# Exploring mutations in a hydrolase-directed minibinder

The target is a Cof-type HAD-IIB family hydrolase from Lactobacillaceae.

Target sequence: MADKINSLVFFDLDGTLLSSNSTVLPEVSAAVRSLKANGNIPIVCTGRAAFEVREIMAECEIDSLIATNGQYVEFNGQVKFNRTIPSLLCHQVLTYANSRDDIIGFYNYDQIAISEDQPLSRHFYQNIASSFPQVAPDFYQTNPVNQILVIAHCADQQYSDHFPELNFMITGPNSIDTVLKGNSKGKGISDLIKSEDLHVPTYAFGDGNNDLSMFEAVDYGIAMGNGNDAIKNSATYVTDTNDKLGIIKGLQKYNLI

Starting binder: MILYRKFDDGDWIELSVYNADPEDGVYFANIYEYEDGVLYESYYRFESKEELEEFIEEFLEEH

Here is the predicted structure of the unmutated complex.
Amino acid sequence: MADKINSLVFFDLDGTLLSSNSTVLPEVSAAVRSLKANGNIPIVCTGRAAFEVREIMAECEIDSLIATNGQYVEFNGQVKFNRTIPSLLCHQVLTYANSRDDIIGFYNYDQIAISEDQPLSRHFYQNIASSFPQVAPDFYQTNPVNQILVIAHCADQQYSDHFPELNFMITGPNSIDTVLKGNSKGKGISDLIKSEDLHVPTYAFGDGNNDLSMFEAVDYGIAMGNGNDAIKNSATYVTDTNDKLGIIKGLQKYNLI
Amino acid sequence: MILYRKFDDGDWIELSVYNADPEDGVYFANIYEYEDGVLYESYYRFESKEELEEFIEEFLEEH
């Protein structure tokens, strides 16, 4: 049976598809599941790693994913891109982080390892309500790394200054998501569209600074009501908050449900 | 698998190879070349292990 694609709908997770309780509201998951019946293909687009989002994808019946800020891409259940950070560069970043007493997380599509078990890393994973990862500072020597997490005492610009080959995205006072230079959620979107040779309307929902690149890559950027001023100023439409069914209202605005 | 070679001038080259989905039989090879402070990236996708092994052999002969 041939399935026609009428549009692509990209969803950021935290602060967007996820409520403030980090769950998908039942009404939202039902609306997202109905998208495919009309040929509107939902795609998760996130800074999280692929293994971290499988339950959310299953609940919403989403089979396509742009993970680790564009480094890892699946479409219709198939891996399309799996971009890594070179092991030699991982080593250099780890060495620099050690000189600052910062901690490194190595993330790939399947797992995570961190460089040290210290109060800084313990507090980080407790604060995001996540199980504490394995400690393996040499993980990158035998395993692919899609994204580096810098767990820093002070997230600043010094990493960017030292590593022009990488894109360091400050995500909090103690956290920096790190991918290859030039990669972003938006680059992941553009690469997916090009690789699939798709010529359909595109929509993206987002709330924060790492979603600005998504809005540059799609036809219609839809900012969540809880988003910052930068994302709202870049949007074609500002919907309600993640907790007040903003996803549903945005989808209805564009007749996608 | 990760293979690399460092040069005396600080340049290097790296090949990383992985199978993200063994049931699909899809393989990826990424080549990174660091030359004069610039990182160059090449991405390859293969539909069989045999194609991947041939690619690796050619890479080793060239580098």

All structures and binding outcomes here are computed predictions, so experiments might disagree.

## p.Leu39Ile and p.Glu41Leu

Problem: Against the template (the best design so far), is this candidate predicted to be better, worse or tied?

Solution: Far worse. Binder Leu39 originally rests against target Glu165, while Glu41 grazes target Leu180 and Lys181. The candidate has no reliable pose, and neither mutation can be singled out.

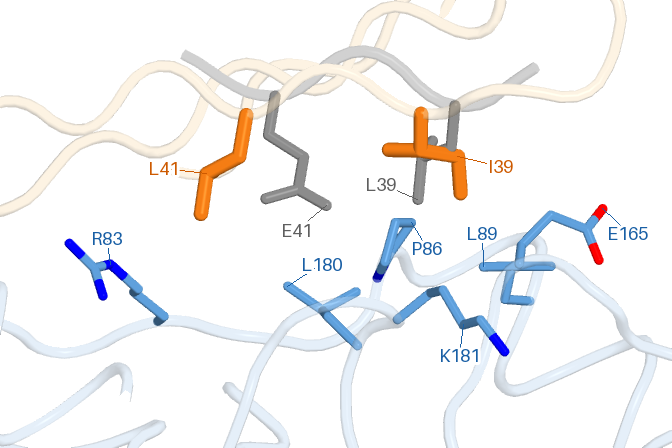
Mutations p.Leu39Ile and p.Glu41Leu near target Glu165, Leu180 and Lys181, with old side chains gray, new ones orange and target residues blue. In every panel, a dashed line is a polar contact in that particular model; the discussion ignores those that don't recur across predictions.

## p.Tyr4Arg, p.Phe28Met and p.Tyr32Trp

Problem: Is this candidate expected to hold the target more firmly than the template does?

Solution: No, far less firmly, with no dependable pose. In the template, Tyr4 touches target Leu88, Phe28 covers target Val79 through Asn82, and Tyr32 hydrogen-bonds to target Thr84. Disturbing any of them could be responsible.

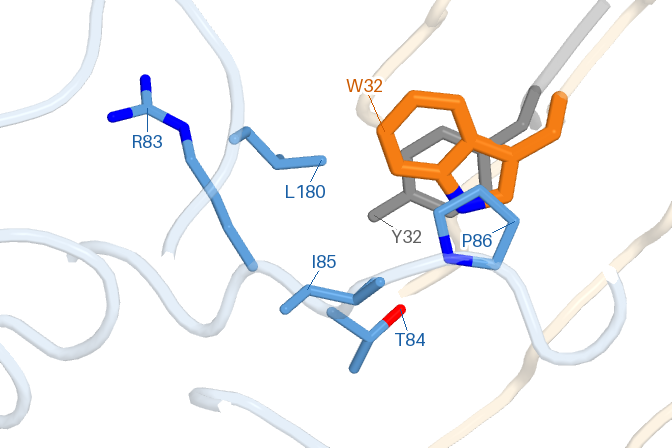
Mutation p.Tyr32Trp near target Thr84, Pro86 and Leu180.

## p.Ala20Leu and p.Tyr32Phe

Problem: Would I regret ordering this candidate?

Solution: Not really; predicted binding is about unchanged, and the template stays. Binder Leu20 adds contact with target Asn82, which binder Tyr18 releases, while Phe32 gives up the hydrogen bonds to target Thr84. Gains and losses may cancel.

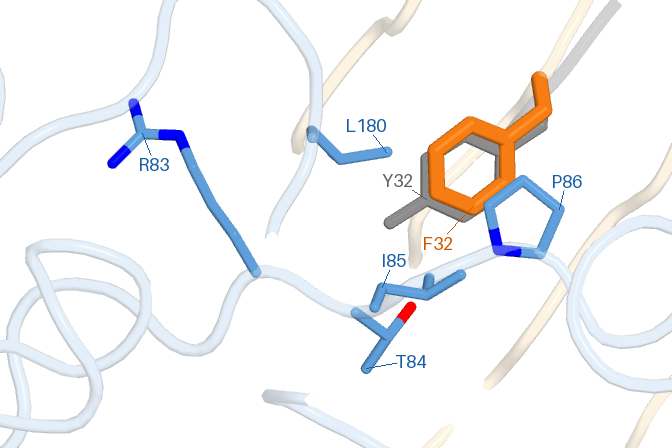
Mutation p.Tyr32Phe near target Thr84, Pro86 and Leu180.

## p.Tyr4Gln and p.Ala20Val

Problem: How would these mutations change engagement with the target?

Solution: They strengthen modelled engagement, and both enter the template. Binder Gln4 still touches target Leu88, while Val20 reaches target Asn82 as well as Val79 and Tyr109. Valine may fill this patch better than alanine, though its effect is not isolated.

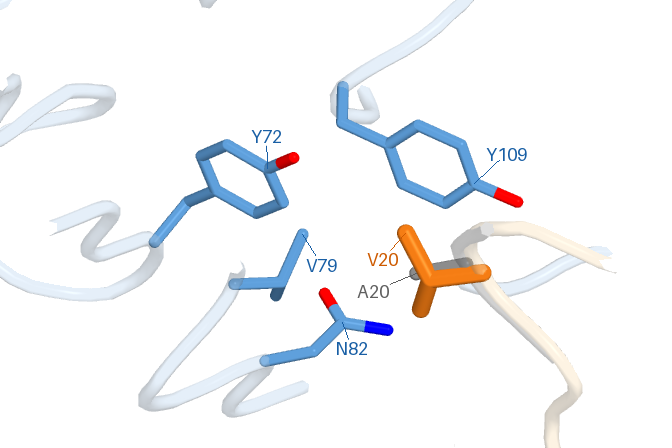
Mutation p.Ala20Val near target Val79, Asn82 and Tyr109.

## p.Glu14Phe

Problem: Briefly, how does this mutation change binding?

Solution: It severely erodes predicted binding, leaving no trustworthy pose. Binder Glu14 hydrogen-bonds to the backbone of target Ser87 and Leu88. Phenylalanine cannot do this, so an anchor is probably lost.

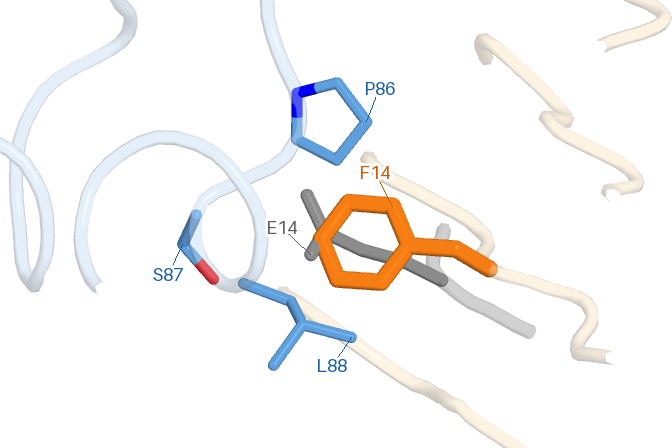
Mutation p.Glu14Phe near target Pro86, Ser87 and Leu88.

## p.Lys6Ile, p.Asn19Trp and p.Val20Trp

Problem: Which tag fits this candidate's prediction: better, worse or tie?

Solution: Worse. Binder Ile6 keeps contact with target Leu88, but Trp19 finds no steady partner. Binder Trp20 gains target Tyr72 and loses Asn82, suggesting that tryptophan may be too bulky here.

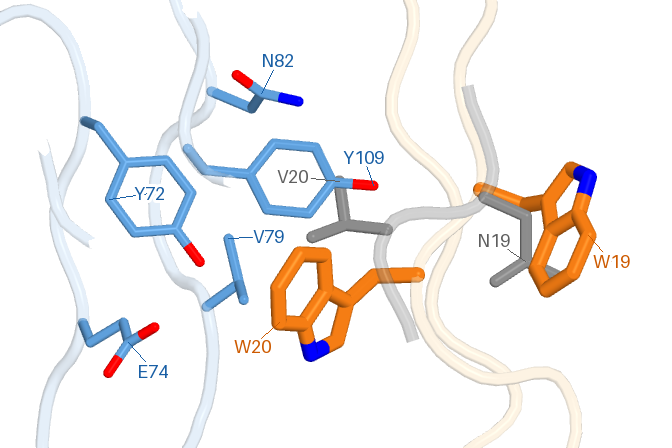
Mutations p.Val20Trp and p.Asn19Trp near target Tyr72, Val79 and Tyr109.

## p.Tyr34Arg

Problem: Does this mutation leave the target more firmly bound?

Solution: No, about as firmly in the prediction, so the template stands. Binder Arg34 forms a salt bridge with target Glu165, replacing tyrosine's hydrogen bond and packing. The cost of stripping water from the charges may offset their attraction.

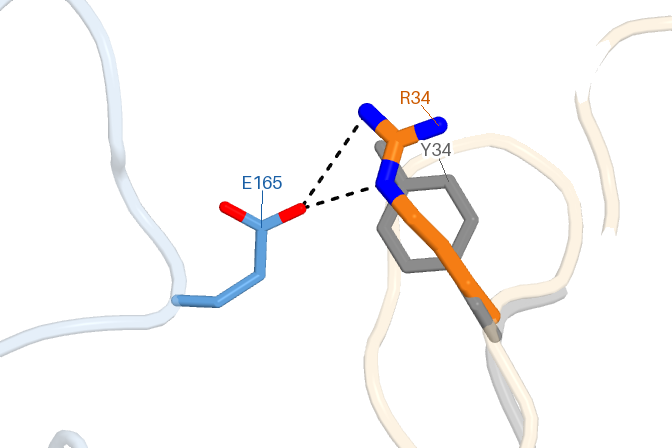
Mutation p.Tyr34Arg near target Glu165.

## p.Val17Ile, p.Tyr32His and p.Ser42Glu

Problem: Binding-wise, is this an order I'd regret?

Solution: No, predicted binding improves, and all three join the template. Binder His32 keeps the hydrogen bond to target Thr84's backbone, and binder Asn30 gains one, perhaps given room by the smaller ring. Binder positions 17 and 42 make no steady target contact but could contribute indirectly.

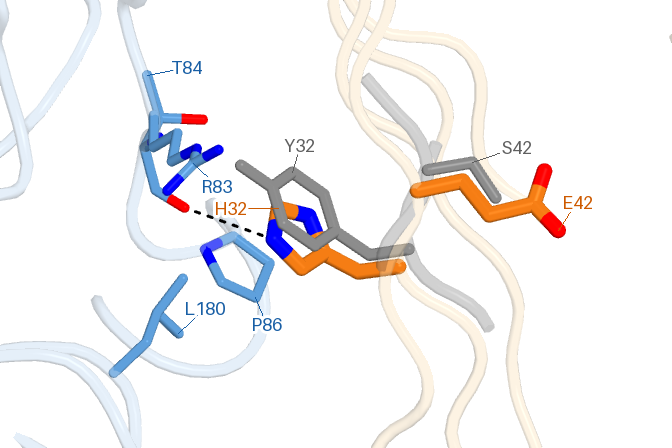
Mutations p.Tyr32His and p.Ser42Glu, shown with target Thr84 and Pro86.

## p.Glu14Ala, p.Phe28Leu and p.Glu41Asp

Problem: What happens to engagement in this candidate?

Solution: Computed engagement weakens greatly, and the binder shifts. Its Ala14 loses the bonds to target Ser87 and Leu88, and its Leu28 retains only target Asn82. A new salt bridge from binder Asp41 to target Arg83 does not compensate.

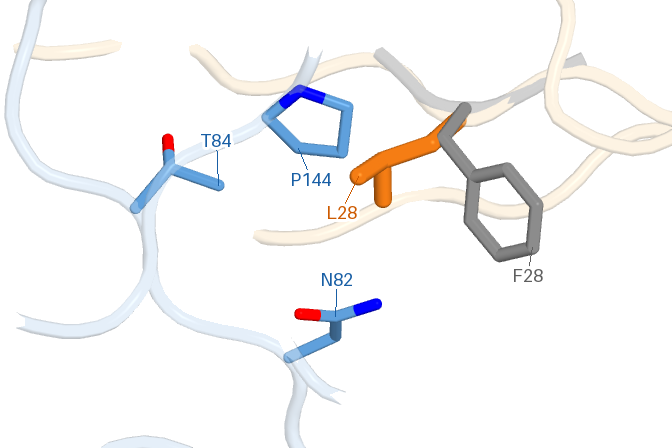
Mutation p.Phe28Leu near target Asn82, with the old binder laid onto the new pose.

## p.Glu14Trp and p.Arg45Glu

Problem: What do these mutations do to binding?

Solution: They sharply erode predicted binding, and no credible pose emerges. Replacing binder Arg45 could relieve repulsion from target Lys80, but sacrifices a hydrogen bond to target Val79's backbone. Losing binder Glu14's carboxylate probably hurts again.

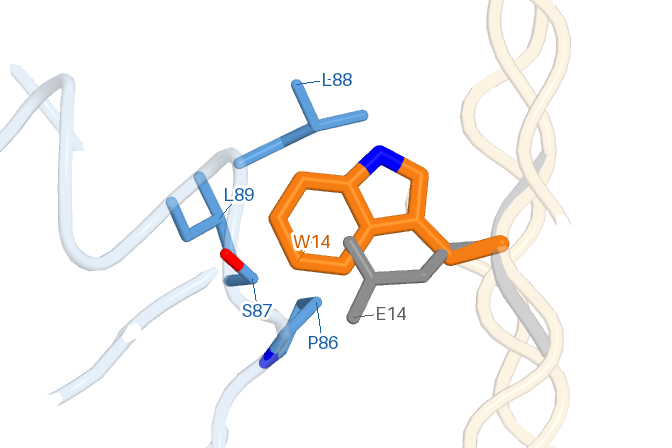
Mutation p.Glu14Trp near target Ser87 and Leu88, laid onto the template's pose.

## p.Ile2Val, p.Glu41Val and p.Tyr43Arg

Problem: Better, worse or tie: what is predicted here?

Solution: Far worse, without a reliable pose. Binder Ile2 and Glu41 only brush the target in the template, while Tyr43 lies against target Arg83. An arginine there may be repelled, although the other mutations could also matter.

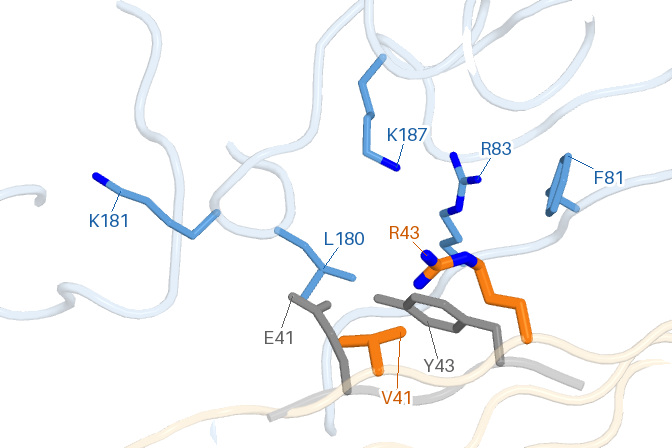
Mutations p.Tyr43Arg and p.Glu41Val near target Arg83, Leu180 and Lys181.

## p.Tyr18Asn, p.His32Tyr and p.Tyr43Phe

Problem: Is this candidate expected to grip more firmly than the template?

Solution: No, about as firmly, so it is not kept. Binder Asn18 trades packing against target Thr84, Asn143 and Pro144 for a hydrogen bond to target Asn82. Binder Tyr32 and Phe43 both reach target Leu180, possibly making up the difference.

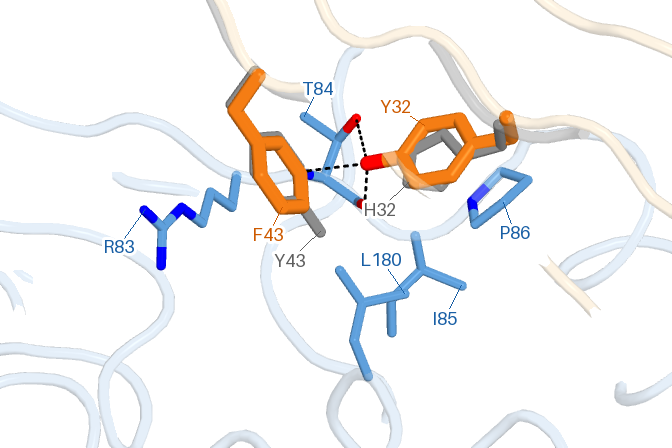
Mutations p.His32Tyr and p.Tyr43Phe near target Arg83, Thr84 and Leu180.

## p.Tyr18Trp

Problem: How would this mutation alter engagement?

Solution: It strengthens predicted engagement and enters the template. Binder Trp18 keeps target Asn143 and Pro144 while exchanging Thr84 for Thr142. Its broader ring probably covers this target loop better.

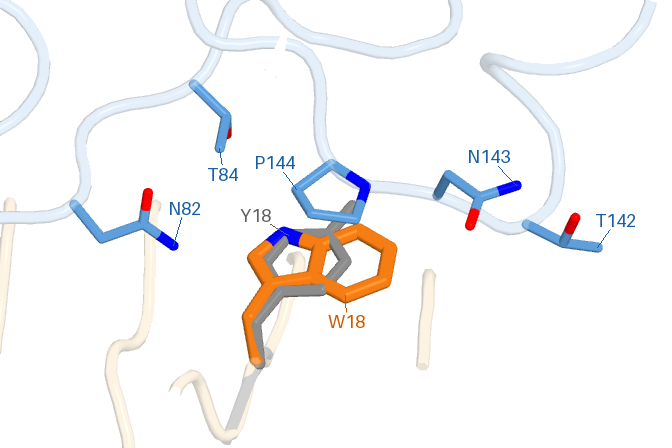
Mutation p.Tyr18Trp near target Thr142, Asn143 and Pro144.

## p.Gln4Tyr, p.Trp18Tyr and p.His32Tyr

Problem: In short, how does restoring these tyrosines affect binding?

Solution: It greatly erodes modelled binding. Binder positions 4 and 6 lose target Leu88, as does Glu14's hydrogen bond, and Tyr18 misses target Thr142. Binder Tyr32 regains a bond to target Thr84's side chain, but binder Asn30 loses one to its backbone. The damage may be cumulative.

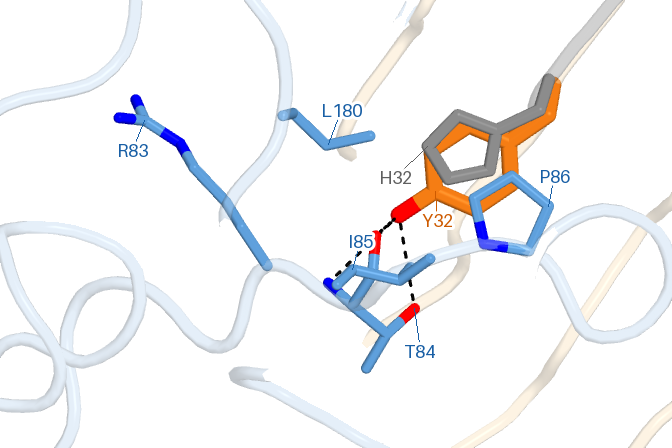
Mutation p.His32Tyr near target Thr84 and Pro86.

## p.Glu14Tyr and p.Tyr43Trp

Problem: Should this candidate's predicted binding be tagged better, worse or tie?

Solution: Far worse, with no convincing pose. Tyrosine probably cannot reproduce binder Glu14's bonds to the target backbone. The effect of a larger ring beside target Arg83 cannot be separated out.

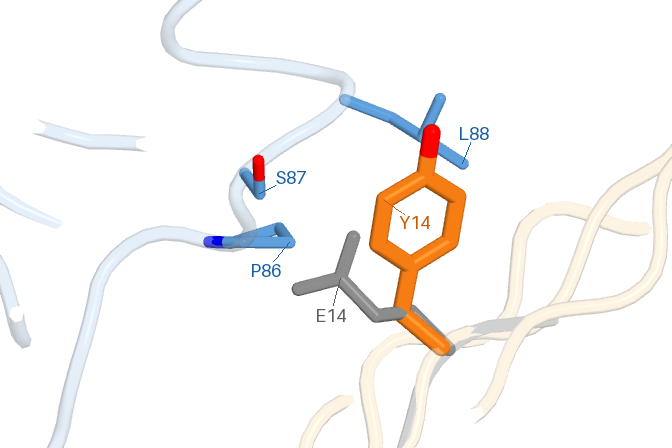
Mutation p.Glu14Tyr near target Ser87 and Leu88, laid onto the template's pose.

## What does this target want from a binder?

The best design carries p.Tyr4Gln, p.Val17Ile, p.Tyr18Trp, p.Ala20Val, p.Tyr32His and p.Ser42Glu. It is predicted to bind far better than the start, with a confidently modelled interface.

Final binder: MILQRKFDDGDWIELSIWNVDPEDGVYFANIHEYEDGVLYEEYYRFESKEELEEFIEEFLEEH

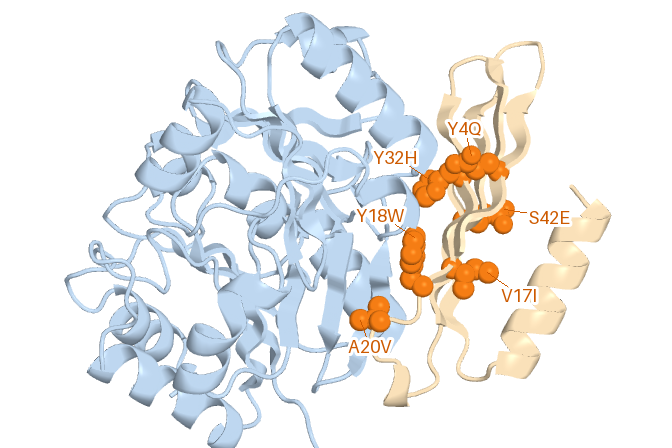
The final complex, with the target pale blue, the binder pale orange and mutated side chains as orange spheres.

The predictions favor glutamate at binder position 14, bonding to the backbone of target Ser87 and Leu88, and tryptophan at 18, against target Thr142 through Pro144. Evidence from combined mutations also supports a compact hydrophobic residue at binder position 20, phenylalanine at 28, and histidine at 32, which joins binder Asn30 in bonding to target Thr84. Binder position 34 tolerates tyrosine or arginine opposite target Glu165.

Above all, the predictions discourage replacing binder Glu14. Less certainly, they disfavor changing its Glu41, placing tryptophans at 19 and 20, or putting a positive charge at 43 beside target Arg83.